Designing a minibinder against LIPT2

The target is mitochondrial octanoyl-[acyl-carrier-protein]:protein N-octanoyltransferase, LIPT2.

Target sequence: MSVTKAAVKAVHLGRISYHSALKIQQQHIQQHLDSSSNIPNTLLLCEHEPVYTIGLRQAPYPPAEEQRLKALGADFCRTNRGGLITFHGPGQLVCYPILNLGCFKKSVRWYVCELERTVIKMCGKFGIKASTSPDTGVWVGDNKICAIGIHCGRYITSHGLALNCNTDMSWFDNIVPCGIVGKGVTSLSQELERDVPPDEAIPKLLEAFTEQFNCTLTYNGSLS

Starting binder sequence: MSVYEIYFFDEDGELIATAIYDESERGVEYTTNDGITLLFKSFEELLDFAEENDISYTIEKIA

Here is the predicted structure of the unmutated complex.
Amino acid sequence: MSVTKAAVKAVHLGRISYHSALKIQQQHIQQHLDSSSNIPNTLLLCEHEPVYTIGLRQAPYPPAEEQRLKALGADFCRTNRGGLITFHGPGQLVCYPILNLGCFKKSVRWYVCELERTVIKMCGKFGIKASTSPDTGVWVGDNKICAIGIHCGRYITSHGLALNCNTDMSWFDNIVPCGIVGKGVTSLSQELERDVPPDEAIPKLLEAFTEQFNCTLTYNGSLS
Amino acid sequence: MSVYEIYFFDEDGELIATAIYDESERGVEYTTNDGITLLFKSFEELLDFAEENDISYTIEKIA
């Protein structure tokens, strides 16, 4: 009778601000922290309004550079994640897994590897050969297609991955992506030489996630 | 072999420590903002310590 696989609910949030998504993530985290064990695991799927986010490694950030980026029409957000600057915006599929790792494996290193493998498997479903790198994220050659960064406390995960689908890649021209000189970025649309929006990527990402995490997944794709 | 950078936060979300975990090495050092260093025999032991003390963390592969 009891469920032998972890259950995961995917929720499409639509296009929202970075700050609103942080608040939603915290609400889901708090539900796990406040309850004993029966809180659903959740994948939050969204796109953001244009925003540059910086992590802890890139401090202090020059005020003139911050103003330059804002003048381009993007928000600018200092975060408590590790790492350096990156971009989120329309056409980038962001997935925030809010998982209790106790339902899977209590290992953050395993979890990061599984996220990498999920994205690689998803790319394979598009016919794209992607790989890991000594640098964070998932790559096609020397070009990052998906940024990965996570937060974990009491084995509840947050943050996650950002996959370039039909992202306007010119936003990345304004920064050295994730502070990695000599490396570039790419997208599903660029690799496939056609328009691939987030909505096309979602089913393949969720299929890959389900296979890799060996879970049962429900998807409510009509949001915001 | 991967190398990870980890930032540690108290329950108020304030940064309190860092670690660099190199998978090729046997242990990992946890360094508080005030310069105290704790040595853990494994990355898993470090994360168990964080869990026991209500410390949350981020993790990023840096090499």

Everything said here about binding comes from computation, with structures and outcomes alike predicted rather than measured.

What happens if the binder takes Y7M, D54H and Y57H together? Y7 rests on the target's L56, R57 and G82, and D54 forms a salt bridge with target R154. Y57, in the binder's fifth strand, lies against target V108 and C152 and pairs with the C152 backbone.

Result: The variant underperforms the start by a wide margin in silico and is dropped. No reliable bound arrangement emerges. Losing two tyrosine rings and a charge pair may be responsible, but their effects cannot be separated.

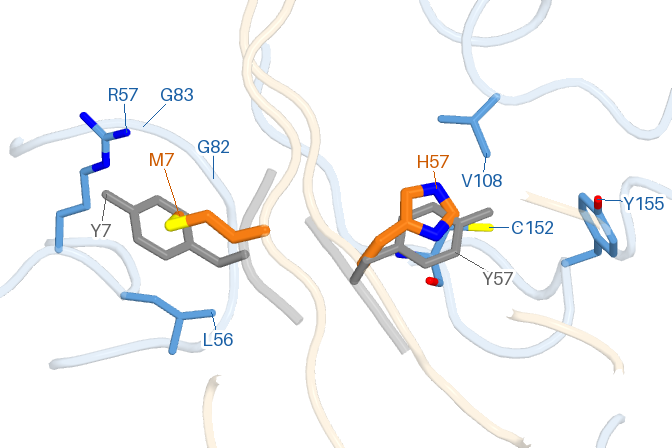
Y57H and Y7M near target L56, R57, V108 and C152, with old side chains gray, new ones orange and target residues blue. Throughout, dashed lines are the polar contacts of just the one model drawn; the description keeps to bonds found in a majority of the models.

Does it matter which positive residue sits at binder position 61? K61R replaces a fifth-strand lysine that forms a salt bridge with target E116, touches P134 and hydrogen-bonds to the backbones of S133 and T136.

Result: The two designs are about level in silico, so the start remains the running best. Arginine keeps only the E116 bridge, while binder Y21 and E60 gain contacts with target R109 and R57, respectively. The charge pair may be what counts most here.

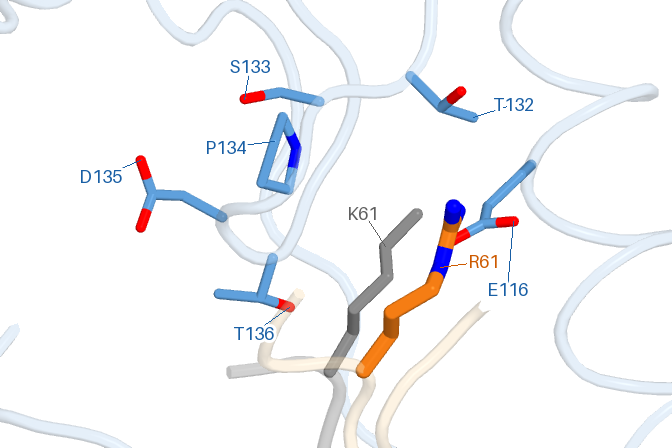
K61R beside target E116, S133, P134 and T136.

How about Y7V, D48I and I62Q? The binder's first-strand Y7 covers target L56, R57 and G82. Its helix residue D48 only grazes target Y155, and its fifth-strand I62 brushes target R57, P134 and D135.

Result: This step underperforms in silico and is set aside. V7 reaches only target L56, the other two positions stay marginal, and binder G13 loses its backbone hydrogen bond to target N80. Valine is probably too short to span this target loop, though that substitution is not tested alone.

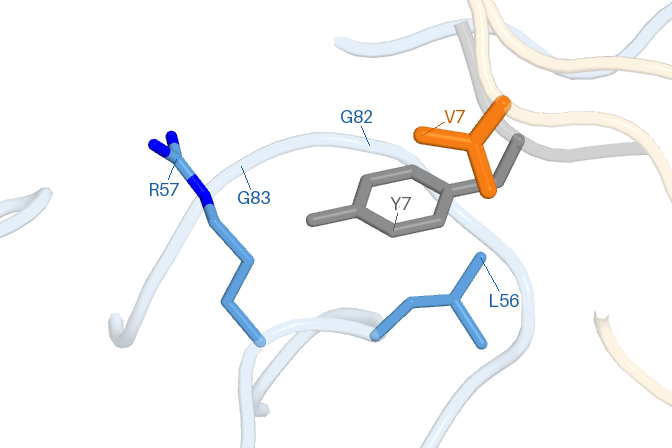
Y7V beside target L56, R57, G82 and G83.

What does removing a single hydroxyl do? Y57F alters the binder ring that sits on target V108 and C152.

Result: In silico, phenylalanine underperforms tyrosine, and the start stays. F57 makes the same contacts, yet elsewhere binder Y4 stops packing against target R109, as do Y7 against target R57 and F9 against target H151. The local contacts do not explain this, though a small shift of the whole binder might.

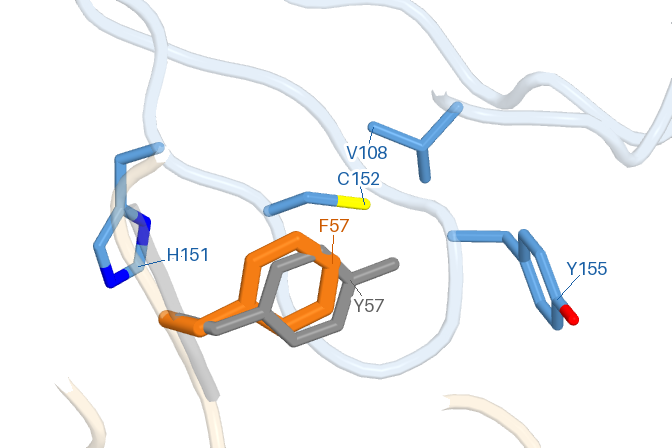
Y57F among target V108, H151, C152 and Y155.

And a larger ring in the binder's first strand? Y4W replaces a tyrosine that leans on R109 in a target helix.

Result: Y4W outperforms the start in silico and becomes the running best. Tryptophan retains target R109 and also reaches V112 and C113, so the likely benefit is a broader nonpolar face against the helix. Binder Y21 and F43 now press on R109 too, and binder E60 pairs with target R57, although some contacts with target loops disappear.

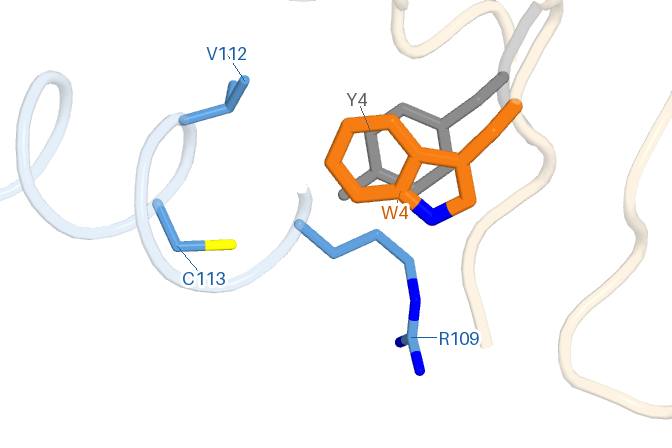
Y4W against target R109, V112 and C113.

With W4 in place, what comes of S56T, K61R and A63G, all in the binder's fifth strand? S56 touches and hydrogen-bonds to target H151, K61 engages target E116, S133, P134 and T136, and A63 pairs with the backbone of target P134.

Result: Together they outperform the running best in silico, and all are carried forward. T56 keeps the serine's contacts and adds target G153, R61 holds only the E116 bridge, and G63 preserves the backbone bond. Threonine's extra methyl group may improve the fit, particularly as K61R made little difference earlier, but no single substitution can claim the gain.

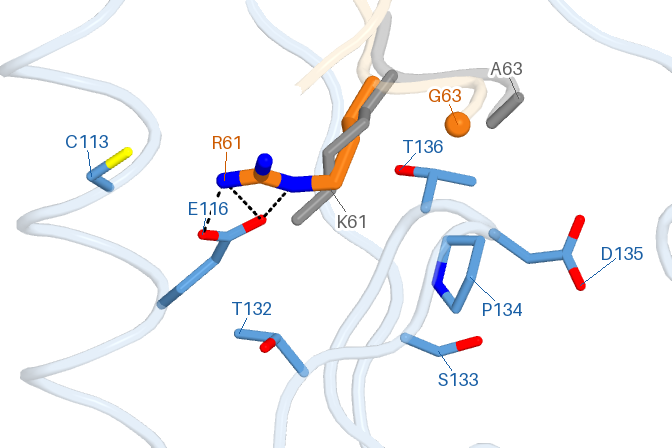
K61R and A63G near target E116, S133, P134 and T136.

How does Y57F fare alongside L15Y and Y21H? The binder's loop residue L15 scarcely reaches target L56, its second-strand Y21 lies on target R109, and its Y57 still meets target V108 and C152.

Result: This combination becomes the running best, outperforming its predecessor in silico. Y15 settles onto target L56, H21 adds a hydrogen bond to target R109, and F57 keeps the tyrosine's contacts. Binder E51 trades contact with target Y155 for a salt bridge to R154. Since Y57F alone was unfavorable in the starting design, the other substitutions plausibly supply the benefit, although the changed surroundings could also matter.

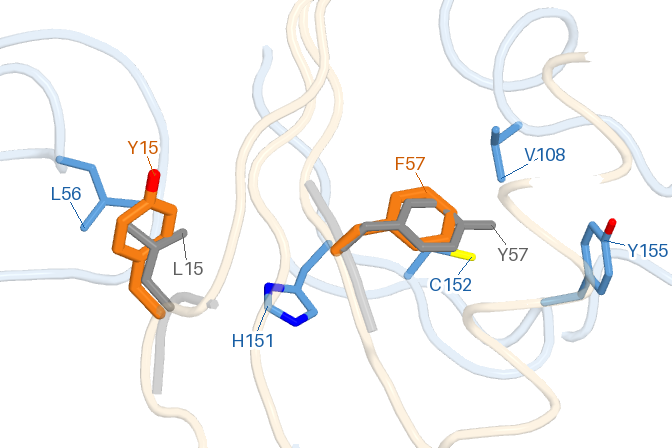
Y57F and L15Y with target L56, V108, C152 and Y155.

What if binder position 61 turns nonpolar? R61L puts leucine in place of the arginine paired with target E116.

Result: Leucine underperforms heavily in silico, so R61 stays. L61 merely skims E116 and the target loop from S133 to T136. Binder F43 also loses target V108, and binder E51 its bridge to target R154. Given that lysine and arginine fared alike, this site appears to need a long, positively charged side chain.

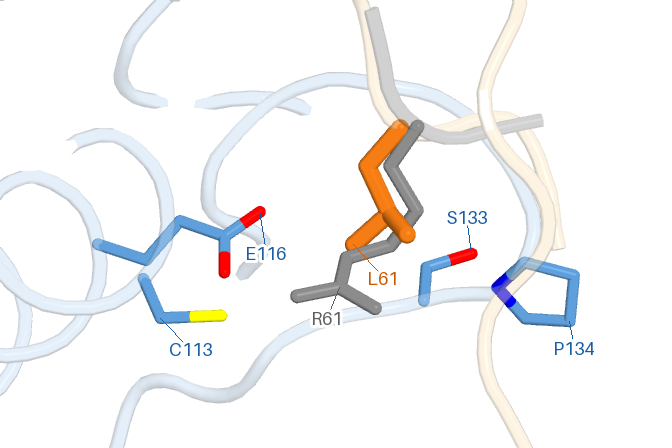
R61L near target C113, E116, S133 and P134.

Does a residue away from the interface have a say? I20V shortens a side chain in the binder's second strand that has no lasting contact with the target.

Result: Performance in silico is essentially unchanged, and I20 is retained. Valine likewise stays clear of the target, and the fold presumably tolerates so modest a trim.

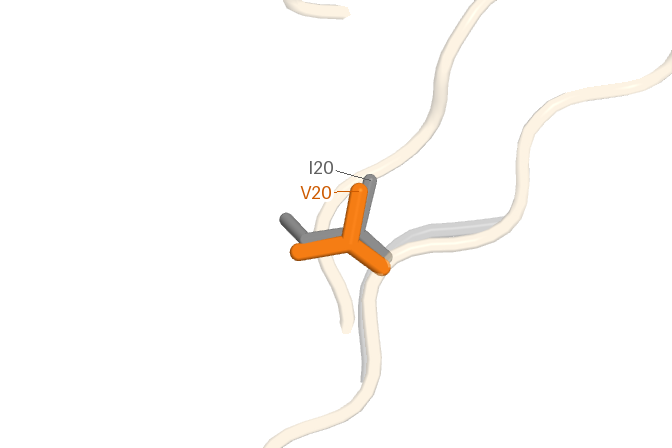
I20V in the binder, with no target residue close enough to be drawn.

What is the charge at binder position 5 worth? E5Q neutralizes a first-strand glutamate that lies against target R57 and forms a salt bridge with it. Before that comes a separate step on the running best: what does F57Y do on its own, returning the hydroxyl to the binder ring on target V108 and C152?

Result: F57Y roughly ties the running best in silico, and F57 stays. Tyrosine makes the same packing and backbone contacts, while binder E51 loses its bridge to target R154. Either ring serves here, which suggests that the earlier preference for tyrosine depended on the surrounding design.

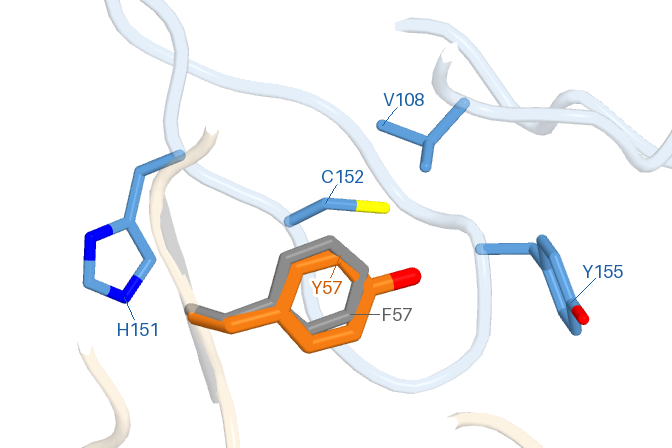
F57Y beside target V108, H151, C152 and Y155.

How, then, does E5Q fare, with a neutral amide replacing the binder acid that faces target R57?

Result: It matches the running best in silico, more or less, and is not adopted. Q5 has no persistent target contact, so the salt bridge seems to contribute little, perhaps because water competes for both partners.

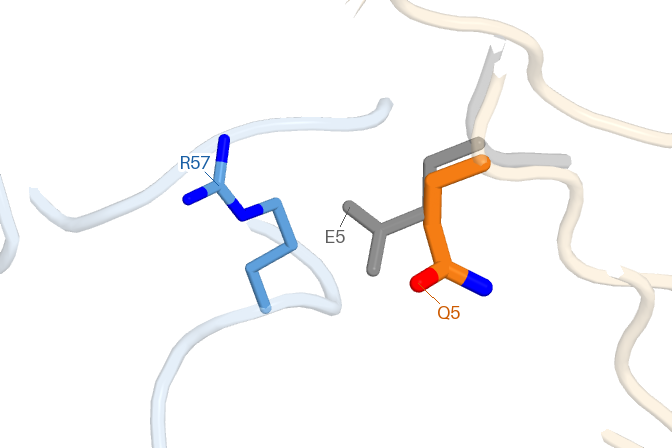
E5Q beside target R57.

What about the same exchange in the binder's fifth strand? E60Q alters a glutamate that now rests on target G82.

Result: Again there is little difference in silico, and E60 remains. Q60 only brushes target G82, G83 and T136, and binder I59 slips off target V108. With no salt bridge at position 60 in the running best, its charge is probably dispensable.

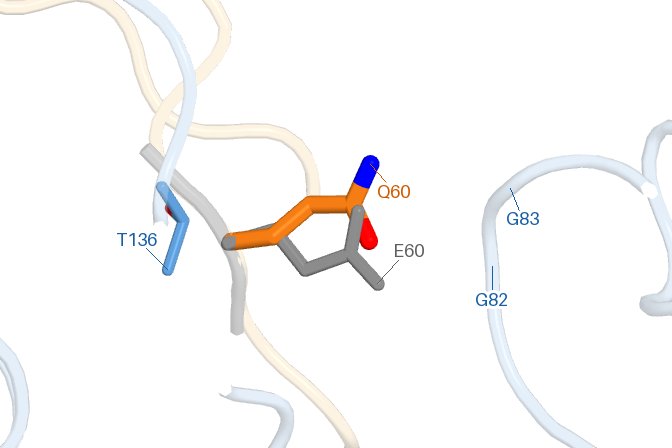
E60Q near target G82, G83 and T136.

Where do T37I, L47M and F57Y lead? The binder's fourth-strand T37 has no regular target partner, its helix residue L47 just grazes target V108 and Y155, and its F57 sits on target V108 and C152.

Result: The variant comes out about even in silico, leaving the running best in place. I37 stays off the target, M47 hardly meets V108, and Y57 preserves the ring's contacts. Binder E51 exchanges its bridge to target R154 for a bond to that residue's backbone and contact with Y155, possibly an even trade.

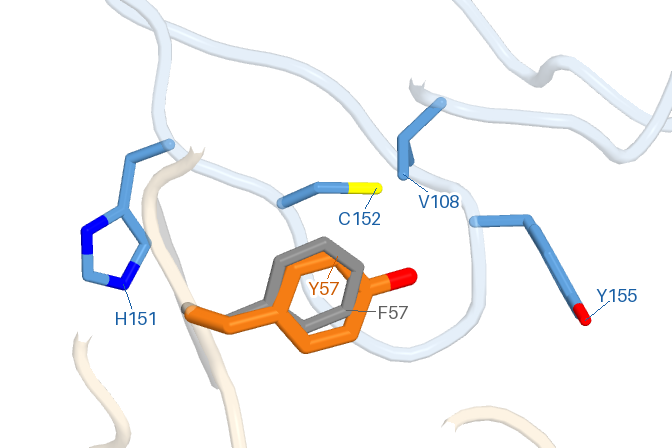
F57Y with target V108, H151, C152 and Y155 around it.

What follows from F9A, Y15W and R61A? The binder's first-strand F9 nestles against target L56, N80 and H151, its Y15 also touches L56, and its R61 pairs with target E116.

Result: This step greatly underperforms in silico and is discarded, with no dependable placement of the binder on the target. Losing the positive charge fits the lesson of R61L, but removing the F9 ring or enlarging residue 15 could also contribute.

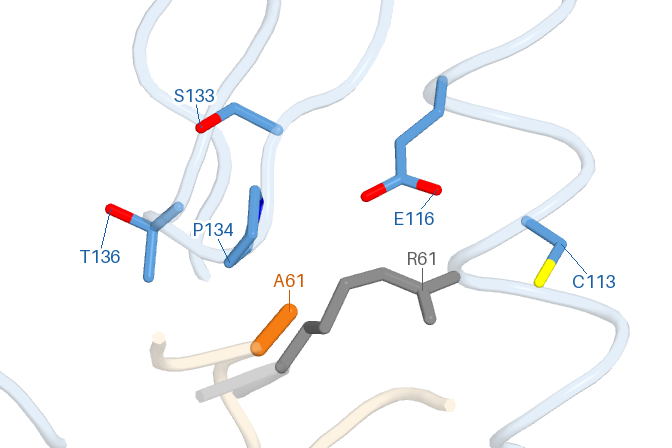
R61A near target C113, E116, P134 and T136.

How does the binder respond to F9Y, F57G and I59Q? F9 contacts target L56, N80 and H151. In the fifth strand, F57 and I59 share target V108 and touch C152 and I150, respectively.

Result: In silico the variant underperforms severely, and the running best stands. The complex is too uncertain for contacts to be read. Glycine removes a ring and tends to loosen strands, while glutamine brings a polar group to a nonpolar patch. Either could be costly, and an effect of the new hydroxyl on Y9 cannot be excluded.

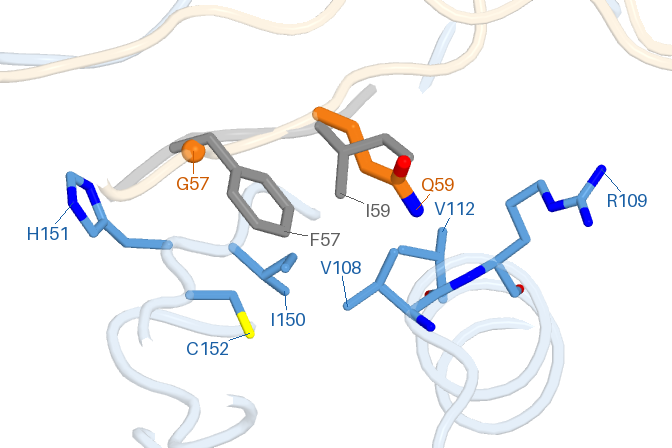
I59Q and F57G laid onto the earlier design's pose, near target V108, V112, I150 and C152.

The best design overall carries Y4W, L15Y, Y21H, S56T, Y57F, K61R and A63G. It far outperforms the start in silico, and its interface is predicted with confidence.

Final binder sequence: MSVWEIYFFDEDGEYIATAIHDESERGVEYTTNDGITLLFKSFEELLDFAEENDITFTIERIG

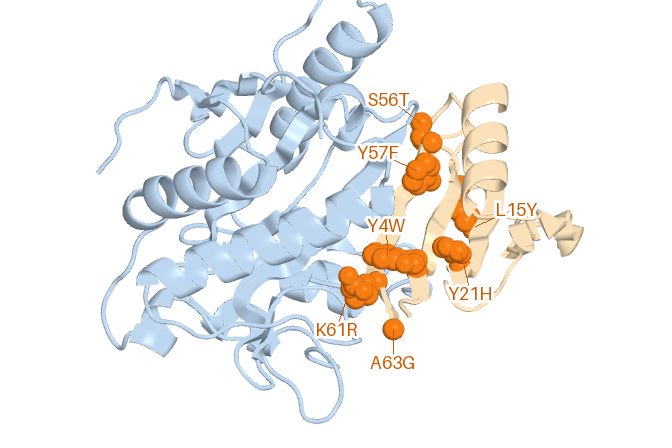
The whole final complex, with the target pale blue, the binder pale orange and side chains that differ from the start as orange spheres.

So what does this target want from a binder? The predictions favor a strand that pairs with the backbone of target C152 and offers an aromatic ring at binder position 57 and, probably, a nonpolar residue at 59 to the patch around target V108 and I150. The clearest single-substitution evidence supports tryptophan at binder position 4, across target R109, V112 and C113, and arginine or lysine at 61, facing target E116.

On evidence from combined substitutions, the predictions also favor aromatic residues at binder positions 7, 9 and 15 around target L56, histidine at 21 beside target R109, and threonine at 56 against target H151. They tolerate glutamine at 5 or 60, so not every charge at the interface is essential. For predicted binding, avoid a nonpolar residue at 61, and be wary of replacing the rings at 7, 9 and 57 with smaller side chains or making 59 polar.